Target, antibiotic biosynthesis monooxygenase from Nitrososphaeria: MEKTNENSSFRVLATLEAKSESRQELMDFLVSLVIPARKEEGNISYDLYRSTQNPNEFLFDEVWRTKGDFDRHYDSLKSQNNRERVRGLLAKPLEINTYLRVTE

Starting nanobody, numbered sequentially: QVQLVESGGGLVQAGGSLRLSCAASGIIYRIDTMAWYRQDPGKQRALVARITYGGSTNYDDSVKGRFTISRDNAKNTVHLQMNSLKPEDTAVYYCNADGGPFGSEYWGQGTQVTVSS

Folding the sequences together gives this model.
């Protein structure tokens, strides 16, 4: 049985690293995901950052109402027709870490 | 880096059983699909069995009723229970995994299964 999501929102930190020659192409693609993701059911926030220490590294900081809302987003990304092209831009596999809030 | 490590292959007499296991290591949130493929000399790898994160399975017709694929999502492992083995099941078996959105396809190094008469 699902509880209210406001006290247990689901945070996702997703790290992507571009191959050096593909940095701009990856960044343009990642930027294009932001507005659609913010419109998805259950999205609370969805922001993209570039690392100040590694110019090829990008971070999505995402907050979702539930894990299930994130999983639906995850599934929709997997079904997109650009998956193989985007995979070719990455220096290493997508890293996803998830968190529950422990402070108010 | 994600790495798939197979185990459980070997030599077995016809009619016997083997259980193949494959563990994925590395930084992984969710592996959407895990599968076992076989490769015969000079041929492309062929699907034996596939299982999704949600537990849906698909089998090659030649192994239905004899082989069972299962997975443990918490441990990122997949198993192939191979019963009623026949000499024609002899092959190298490869573990395969789909790494999710923008995901890489990952392959193990393969494990030999040999079924003697």
């Amino acid at each position: 049985m699902e509880k209210t999501n406001e006290n247990s929102s689901f945070r996702v930190l997703a790290t992507l690293e571009a191959k050096s020659e593909s940095r701009q192409e990856l960044m343009d693609f990642l930027v294009s995901l932001v507005i659609p993701a913010r419109k998805e059911e259950g999205n609370i926030s969805y922001d993209l950052y570039r690392s100040t220490q590694n110019p090829n590294e990008f971070l999505f900081d995402e907050v979702w109402r539930t894990k299930g809302d994130f999983d639906r987003h995850y599934d929709s990304l997997k079904s997109q027709n650009n998956r193989e092209r985007v995979r070719g831009l990455l220096a290493k596999p997508l890293e996803i870490n998830t968190y529950l809030r422990v402070t108010e | 880096q994600v790495q798939l490590v197979e185990s459980g292959g070997g030599l077995v007499q016809a009619g016997g059983s083997l259980r193949l296991s494959c563990a994925a290591s590395g930084i992984i949130y969710r592996i959407d699909t895990m599968a076992w493929y076989r490769q015969d000399p000079g041929k492309q790898r062929a699907l034996v069995a596939r299982i999704t994160y949600g537990g849906s399975t698909n089998y090659d017709d030649s192994v239905k009723g004899r082989f069972t694929i299962s997975r443990d999502n918490a441990k990122n492992t997949v198993h192939l229970q191979m019963n009623s083995l026949k000499p024609e099941d002899t092959a190298v078996y490869y573990c395969n995994a789909d790494g999710g959105p923008f995901g890489s396809e990952y392959w193990g190094q393969g494990t030999q299964v040999t079924v003697s008469s």

All structures and binding outcomes here were predicted by a model, not measured.

Introducing Y29N and D32E gave a decline in predicted binding. In the starting binder, Y29 of CDR1 hydrogen-bonded to target K67 and D71 and lay against F70, Y74, I96 and T98, while binder D32 paired with target K78. The mutant could not be placed reliably, perhaps because asparagine was too small to replace the ring.

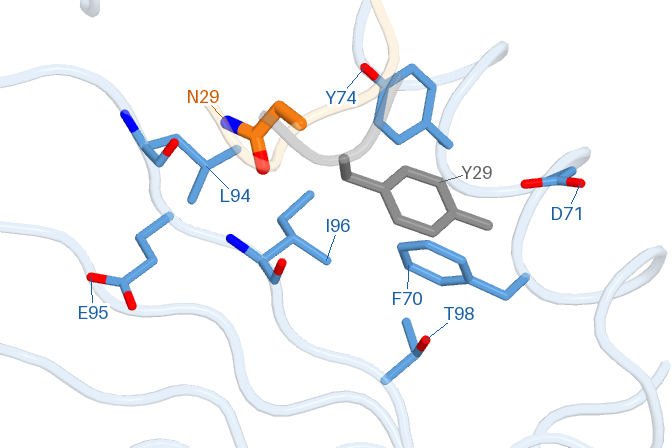
Y29N overlaid on the parent's pose, with the old side chain gray, the new one orange and target residues, including F70, D71 and Y74, blue. Throughout, dashed lines are the polar contacts of just the one model drawn; the discussion ignores those that don't recur across predictions.

In silico, D98L and G99N in CDR3 raised affinity, and this mutant became the parent. Leucine gave up salt bridges to target K78 and R83, and binder position 99 still only grazed target Y74. Elsewhere, binder D32 gained a hydrogen bond and packing with target Y74, and binder S104 met target P93. Those gains may have compensated, since the mutated residues' own contacts did not explain the result.

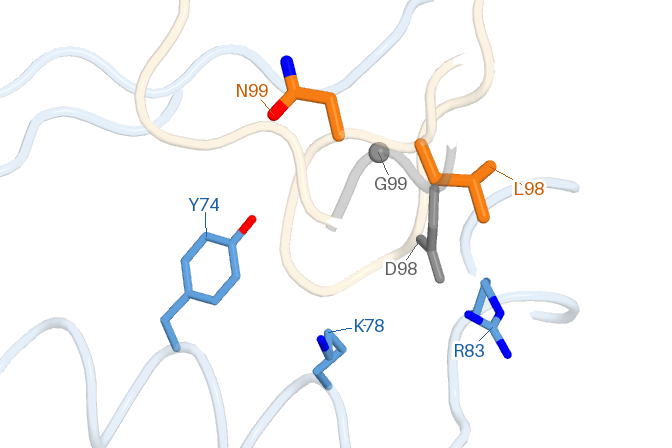
D98L and G99N with target Y74, K78 and R83.

Carrying Y29F and R30K, the modelled complex appeared far less stable than the parent, with no dependable pose. Phenylalanine lacked the hydroxyl for bonding to target K67 and D71. Binder R30 had lain against target Y74 and paired with D75, and lysine kept its charge but not its broad guanidinium group. Either loss could have mattered.

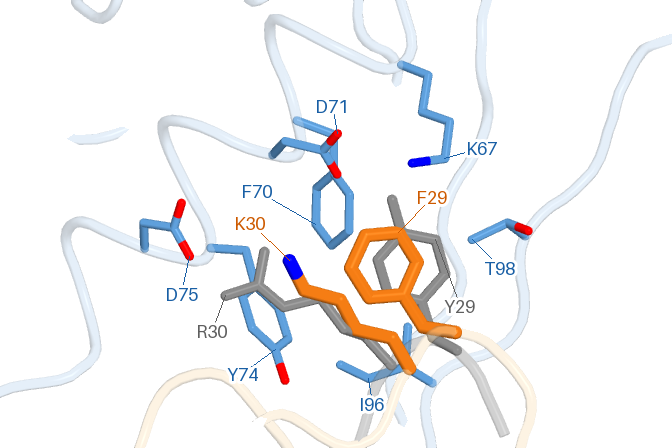
Y29F and R30K with target K67, D71, Y74 and D75.

With I27T and Y29Q in place, predicted engagement of the target was far worse than the parent's, and the binding geometry was uncertain. Binder I27 had rested on target E95. Glutamine at binder position 29 could offer hydrogen bonds, but probably not tyrosine's flat packing surface.

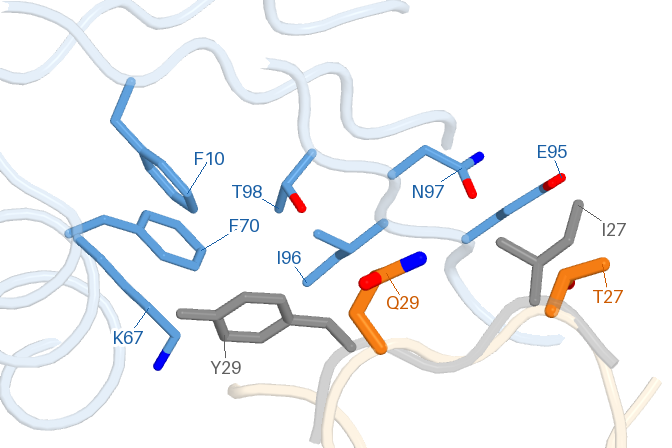
Y29Q and I27T with target F70, E95 and I96.

Introducing G100V and S104I brought a steep decline in predicted binding and left no credible pose. The binder's G100 backbone had hydrogen-bonded to target Y74, and its S104 had touched target P93. Branched side chains may have crowded or distorted CDR3.

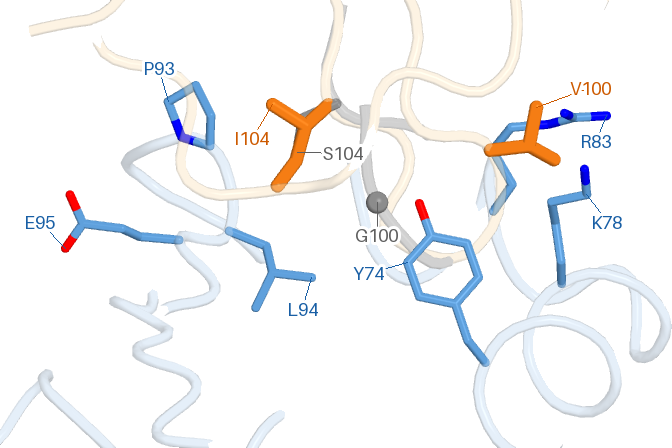
G100V and S104I overlaid on the parent's pose, with target Y74, K78 and P93.

In silico, I27H and S104N raised affinity, and both were carried forward. Histidine kept the packing on target E95 and added a hydrogen bond to N97 in the same strand, which an isoleucine side chain could not make. Binder N104 stayed on target P93, although binder Y106 lost contact there. The new bond was a plausible cause, but neither mutation was tested alone.

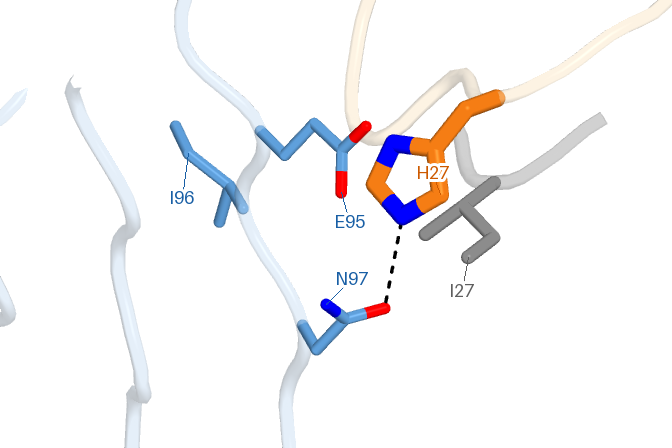
I27H with target E95, I96 and N97.

Carrying Y29M and P101Q, the complex appeared much less stable than the parent in a prediction that settled on no clear pose. Binder P101 had nestled against target Y74, L77 and L94. Glutamine put a flexible, polar group in its place, while methionine removed the ring and hydroxyl of binder Y29.

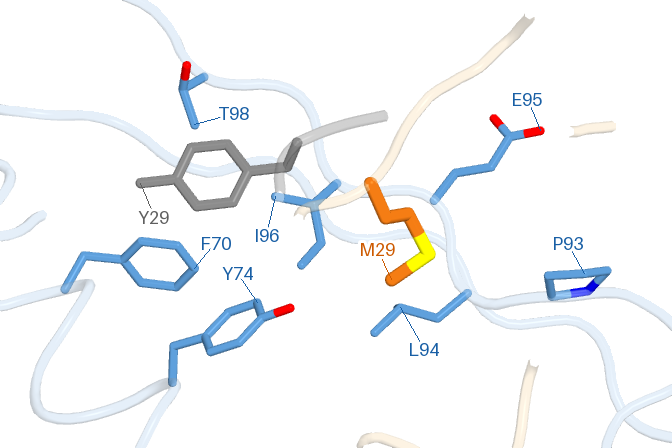
Y29M overlaid on the parent's pose, with target F70, Y74 and I96.

With Y29F and R30E in place, the target was predicted to be engaged far worse than by the parent. No trustworthy pose emerged. Besides losing the tyrosine hydroxyl, the binder now had an acid where arginine had paired with target D75, probably turning attraction into repulsion.

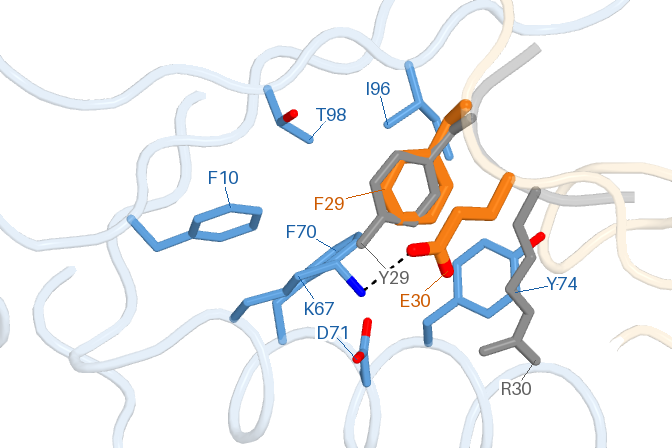
Y29F and R30E with target K67, D71 and Y74.

Introducing Y29I, P101A and N104D produced a large drop in predicted binding. The binder lost its tyrosine and proline rings and acquired a charge at the position that had touched target P93. With three mutations and an unreliable pose, their effects could not be separated.

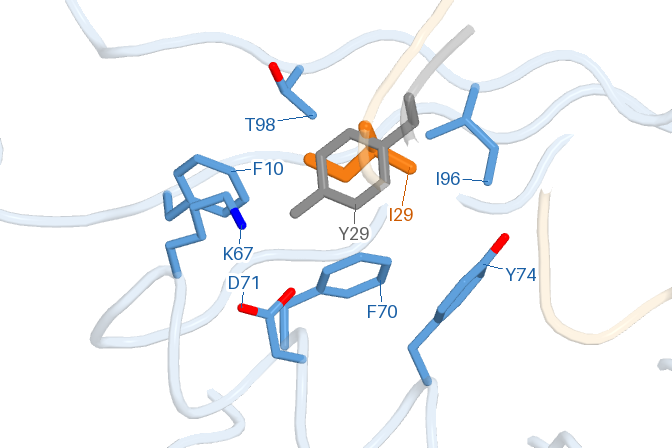
Y29I with target F70, Y74, I96 and T98.

In silico, L98D, N99S and E105D raised affinity, making this mutant the parent. None of the replaced residues had held a steady contact. The restored binder D98 formed salt bridges with target K78 and R83, binder D105 also paired with R83, and the serine only brushed the surface. The binder's G100 and P101 backbones gained hydrogen bonds to target K78, and its F102 reached target L33. The acids probably helped seat CDR3 against these basic helical residues.

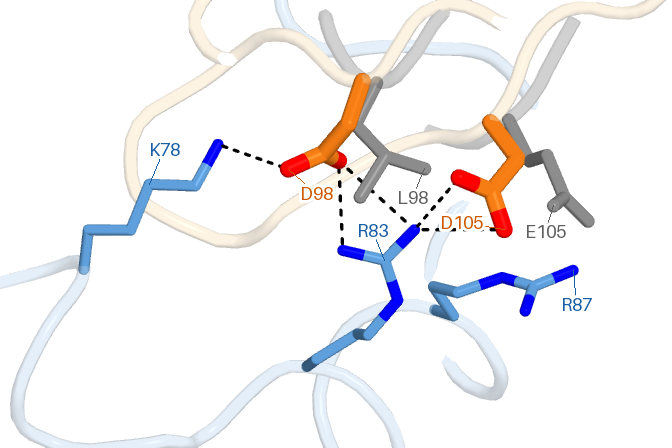
L98D and E105D with target K78, R83 and R87.

Carrying D32N, F102S and G103Y, the modelled complex appeared far less stable than the parent and had no well-defined arrangement. Binder F102 had filled a hydrophobic pocket of target F29, L33, L77, V86 and L94, which serine was unlikely to satisfy. Asparagine also removed a charge paired with target K78, and tyrosine added bulk to the loop.

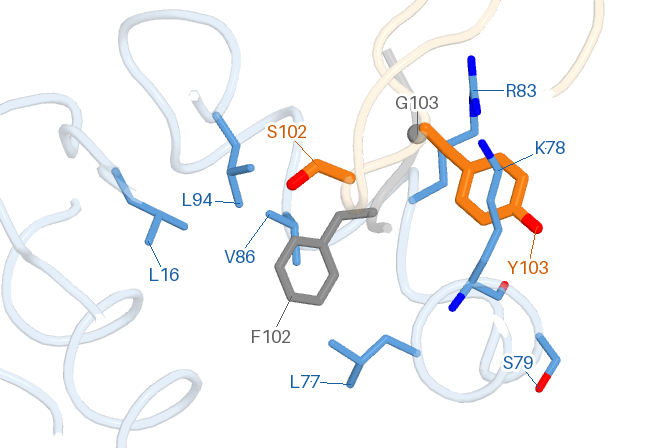
F102S and G103Y overlaid on the parent's pose, with target L77, V86 and L94.

With H27I, Y29F and S99G in place, computed engagement was much poorer than the parent's. Binder F29 retained only the packing on target Y74, suggesting that the hydroxyl's bonds had helped position the whole ring. Isoleucine lost the contacts with target E95 and N97, while glycine, like serine, hardly met the target. Binder D98 also lost its salt bridge to target K78.

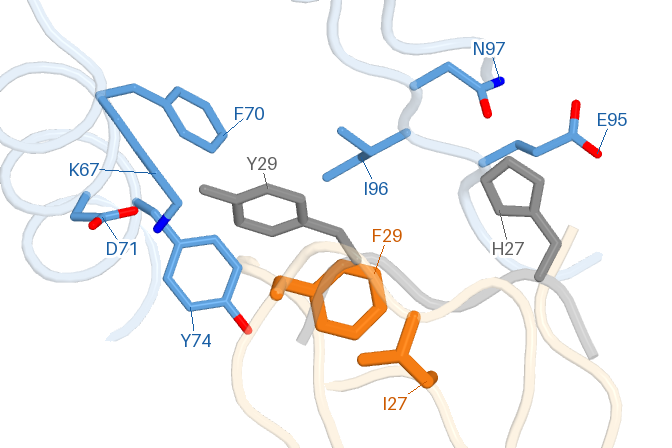
Y29F and H27I with target K67, D71, Y74 and N97.

In silico, H27S, S99N and D105E lowered affinity. Serine hydrogen-bonded to target E95 instead of N97, and asparagine remained peripheral. Glutamate lost the salt bridge to target R83 despite keeping the charge, hinting that length mattered. Binder F102 also lost touch with target L33.

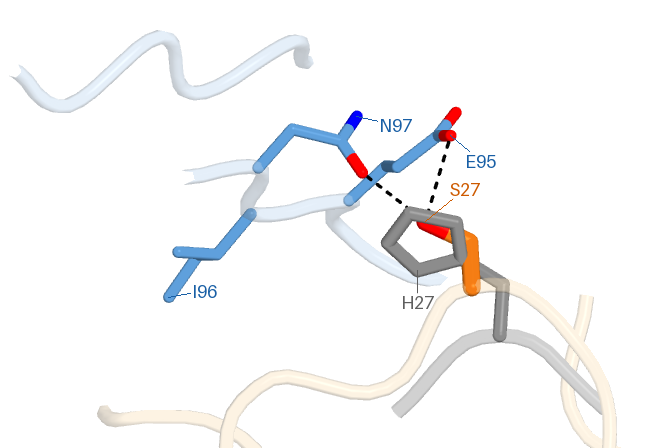
H27S with target E95, I96 and N97.

Introducing F102Q and G103K sharply reduced predicted binding, and the mutant could not be confidently positioned. Polar glutamine presumably suited the hydrophobic pocket poorly. Lysine may also have been repelled by target K78, R83 and R87, which the glycine had skirted.

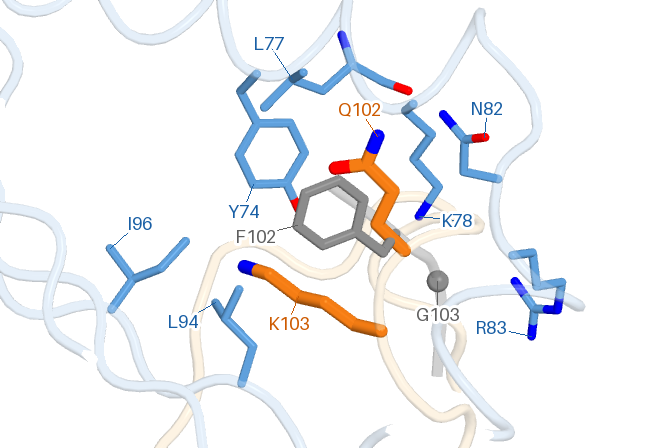
F102Q and G103K overlaid on the parent's pose, with target L77, K78 and R83.

Carrying H27I, G100S and D105E, the predicted complex appeared less stable than the parent. Isoleucine gave up the hydrogen bond to target N97, and glutamate paired with target R87 instead of R83. Serine kept the backbone bond to target Y74 and added packing on L94. However, target K78 lost its bonds to binder positions 98, 100 and 101, which probably outweighed that gain.

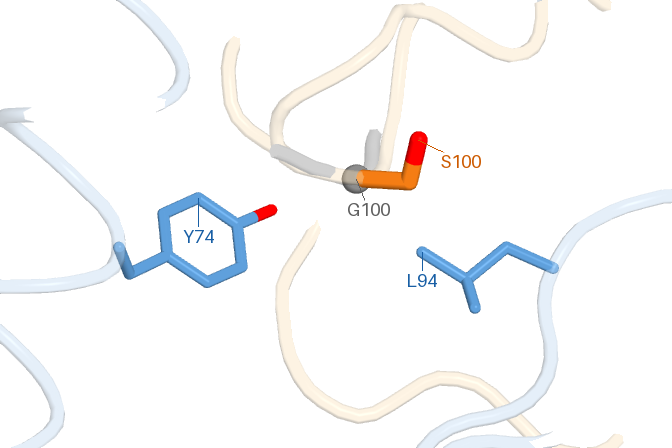
G100S with target Y74 and L94.

With F102I and G103R in place, modelled engagement was worse than the parent's. Isoleucine touched target V86, R87 and L90 but left most of the pocket. Arginine paired with target E84 while sitting near the like-charged R87. Binder P101 and D105 lost their bonds to target K78 and R83, respectively. Retained hydrophobicity may explain why this decline was milder than in the mutants with polar residues at binder position 102.

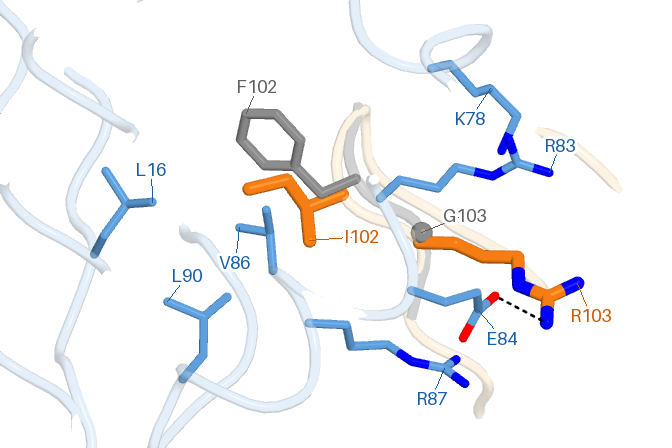
F102I and G103R with target E84, V86, R87 and L90.

The best design overall carried I27H, G99S, S104N and E105D, with D98 restored. It was predicted to bind far better than the start, through a confidently modelled interface.

Final sequence: QVQLVESGGGLVQAGGSLRLSCAASGHIYRIDTMAWYRQDPGKQRALVARITYGGSTNYDDSVKGRFTISRDNAKNTVHLQMNSLKPEDTAVYYCNADSGPFGNDYWGQGTQVTVSS

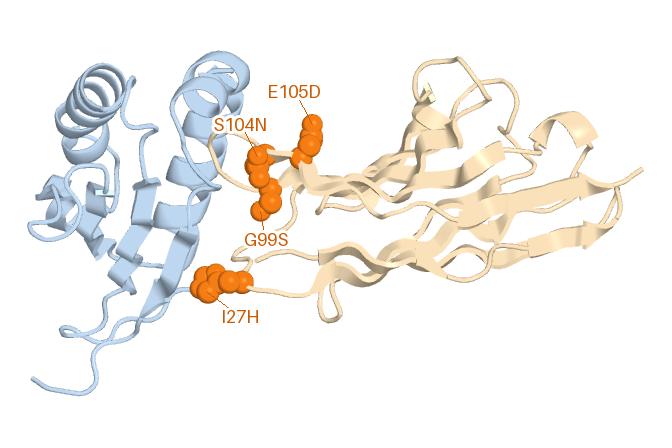
The final complex, with the target pale blue, the binder pale orange and side chains that differ from the start as orange spheres.

The predictions favored two aromatic anchors on the binder: Y29, combining ring packing with hydrogen bonds to target K67 and D71, and F102, filling the hydrophobic pocket. Every mutant replacing either fared worse, although each also carried other mutations.

Around these anchors, the predictions favored complementary charges, with binder R30 facing target D75 and binder aspartates at 32, 98 and 105 facing target K78 and R83, though one improved mutant did without D98. They also favored binder H27 reaching target N97, binder N104 on target P93, and a compact CDR3 turn retaining G100, P101 and G103. The changes to avoid were loss of the ring or hydroxyl at binder position 29, polar residues at 102, added bulk at those glycines, and positive charge beside the target's basic patch.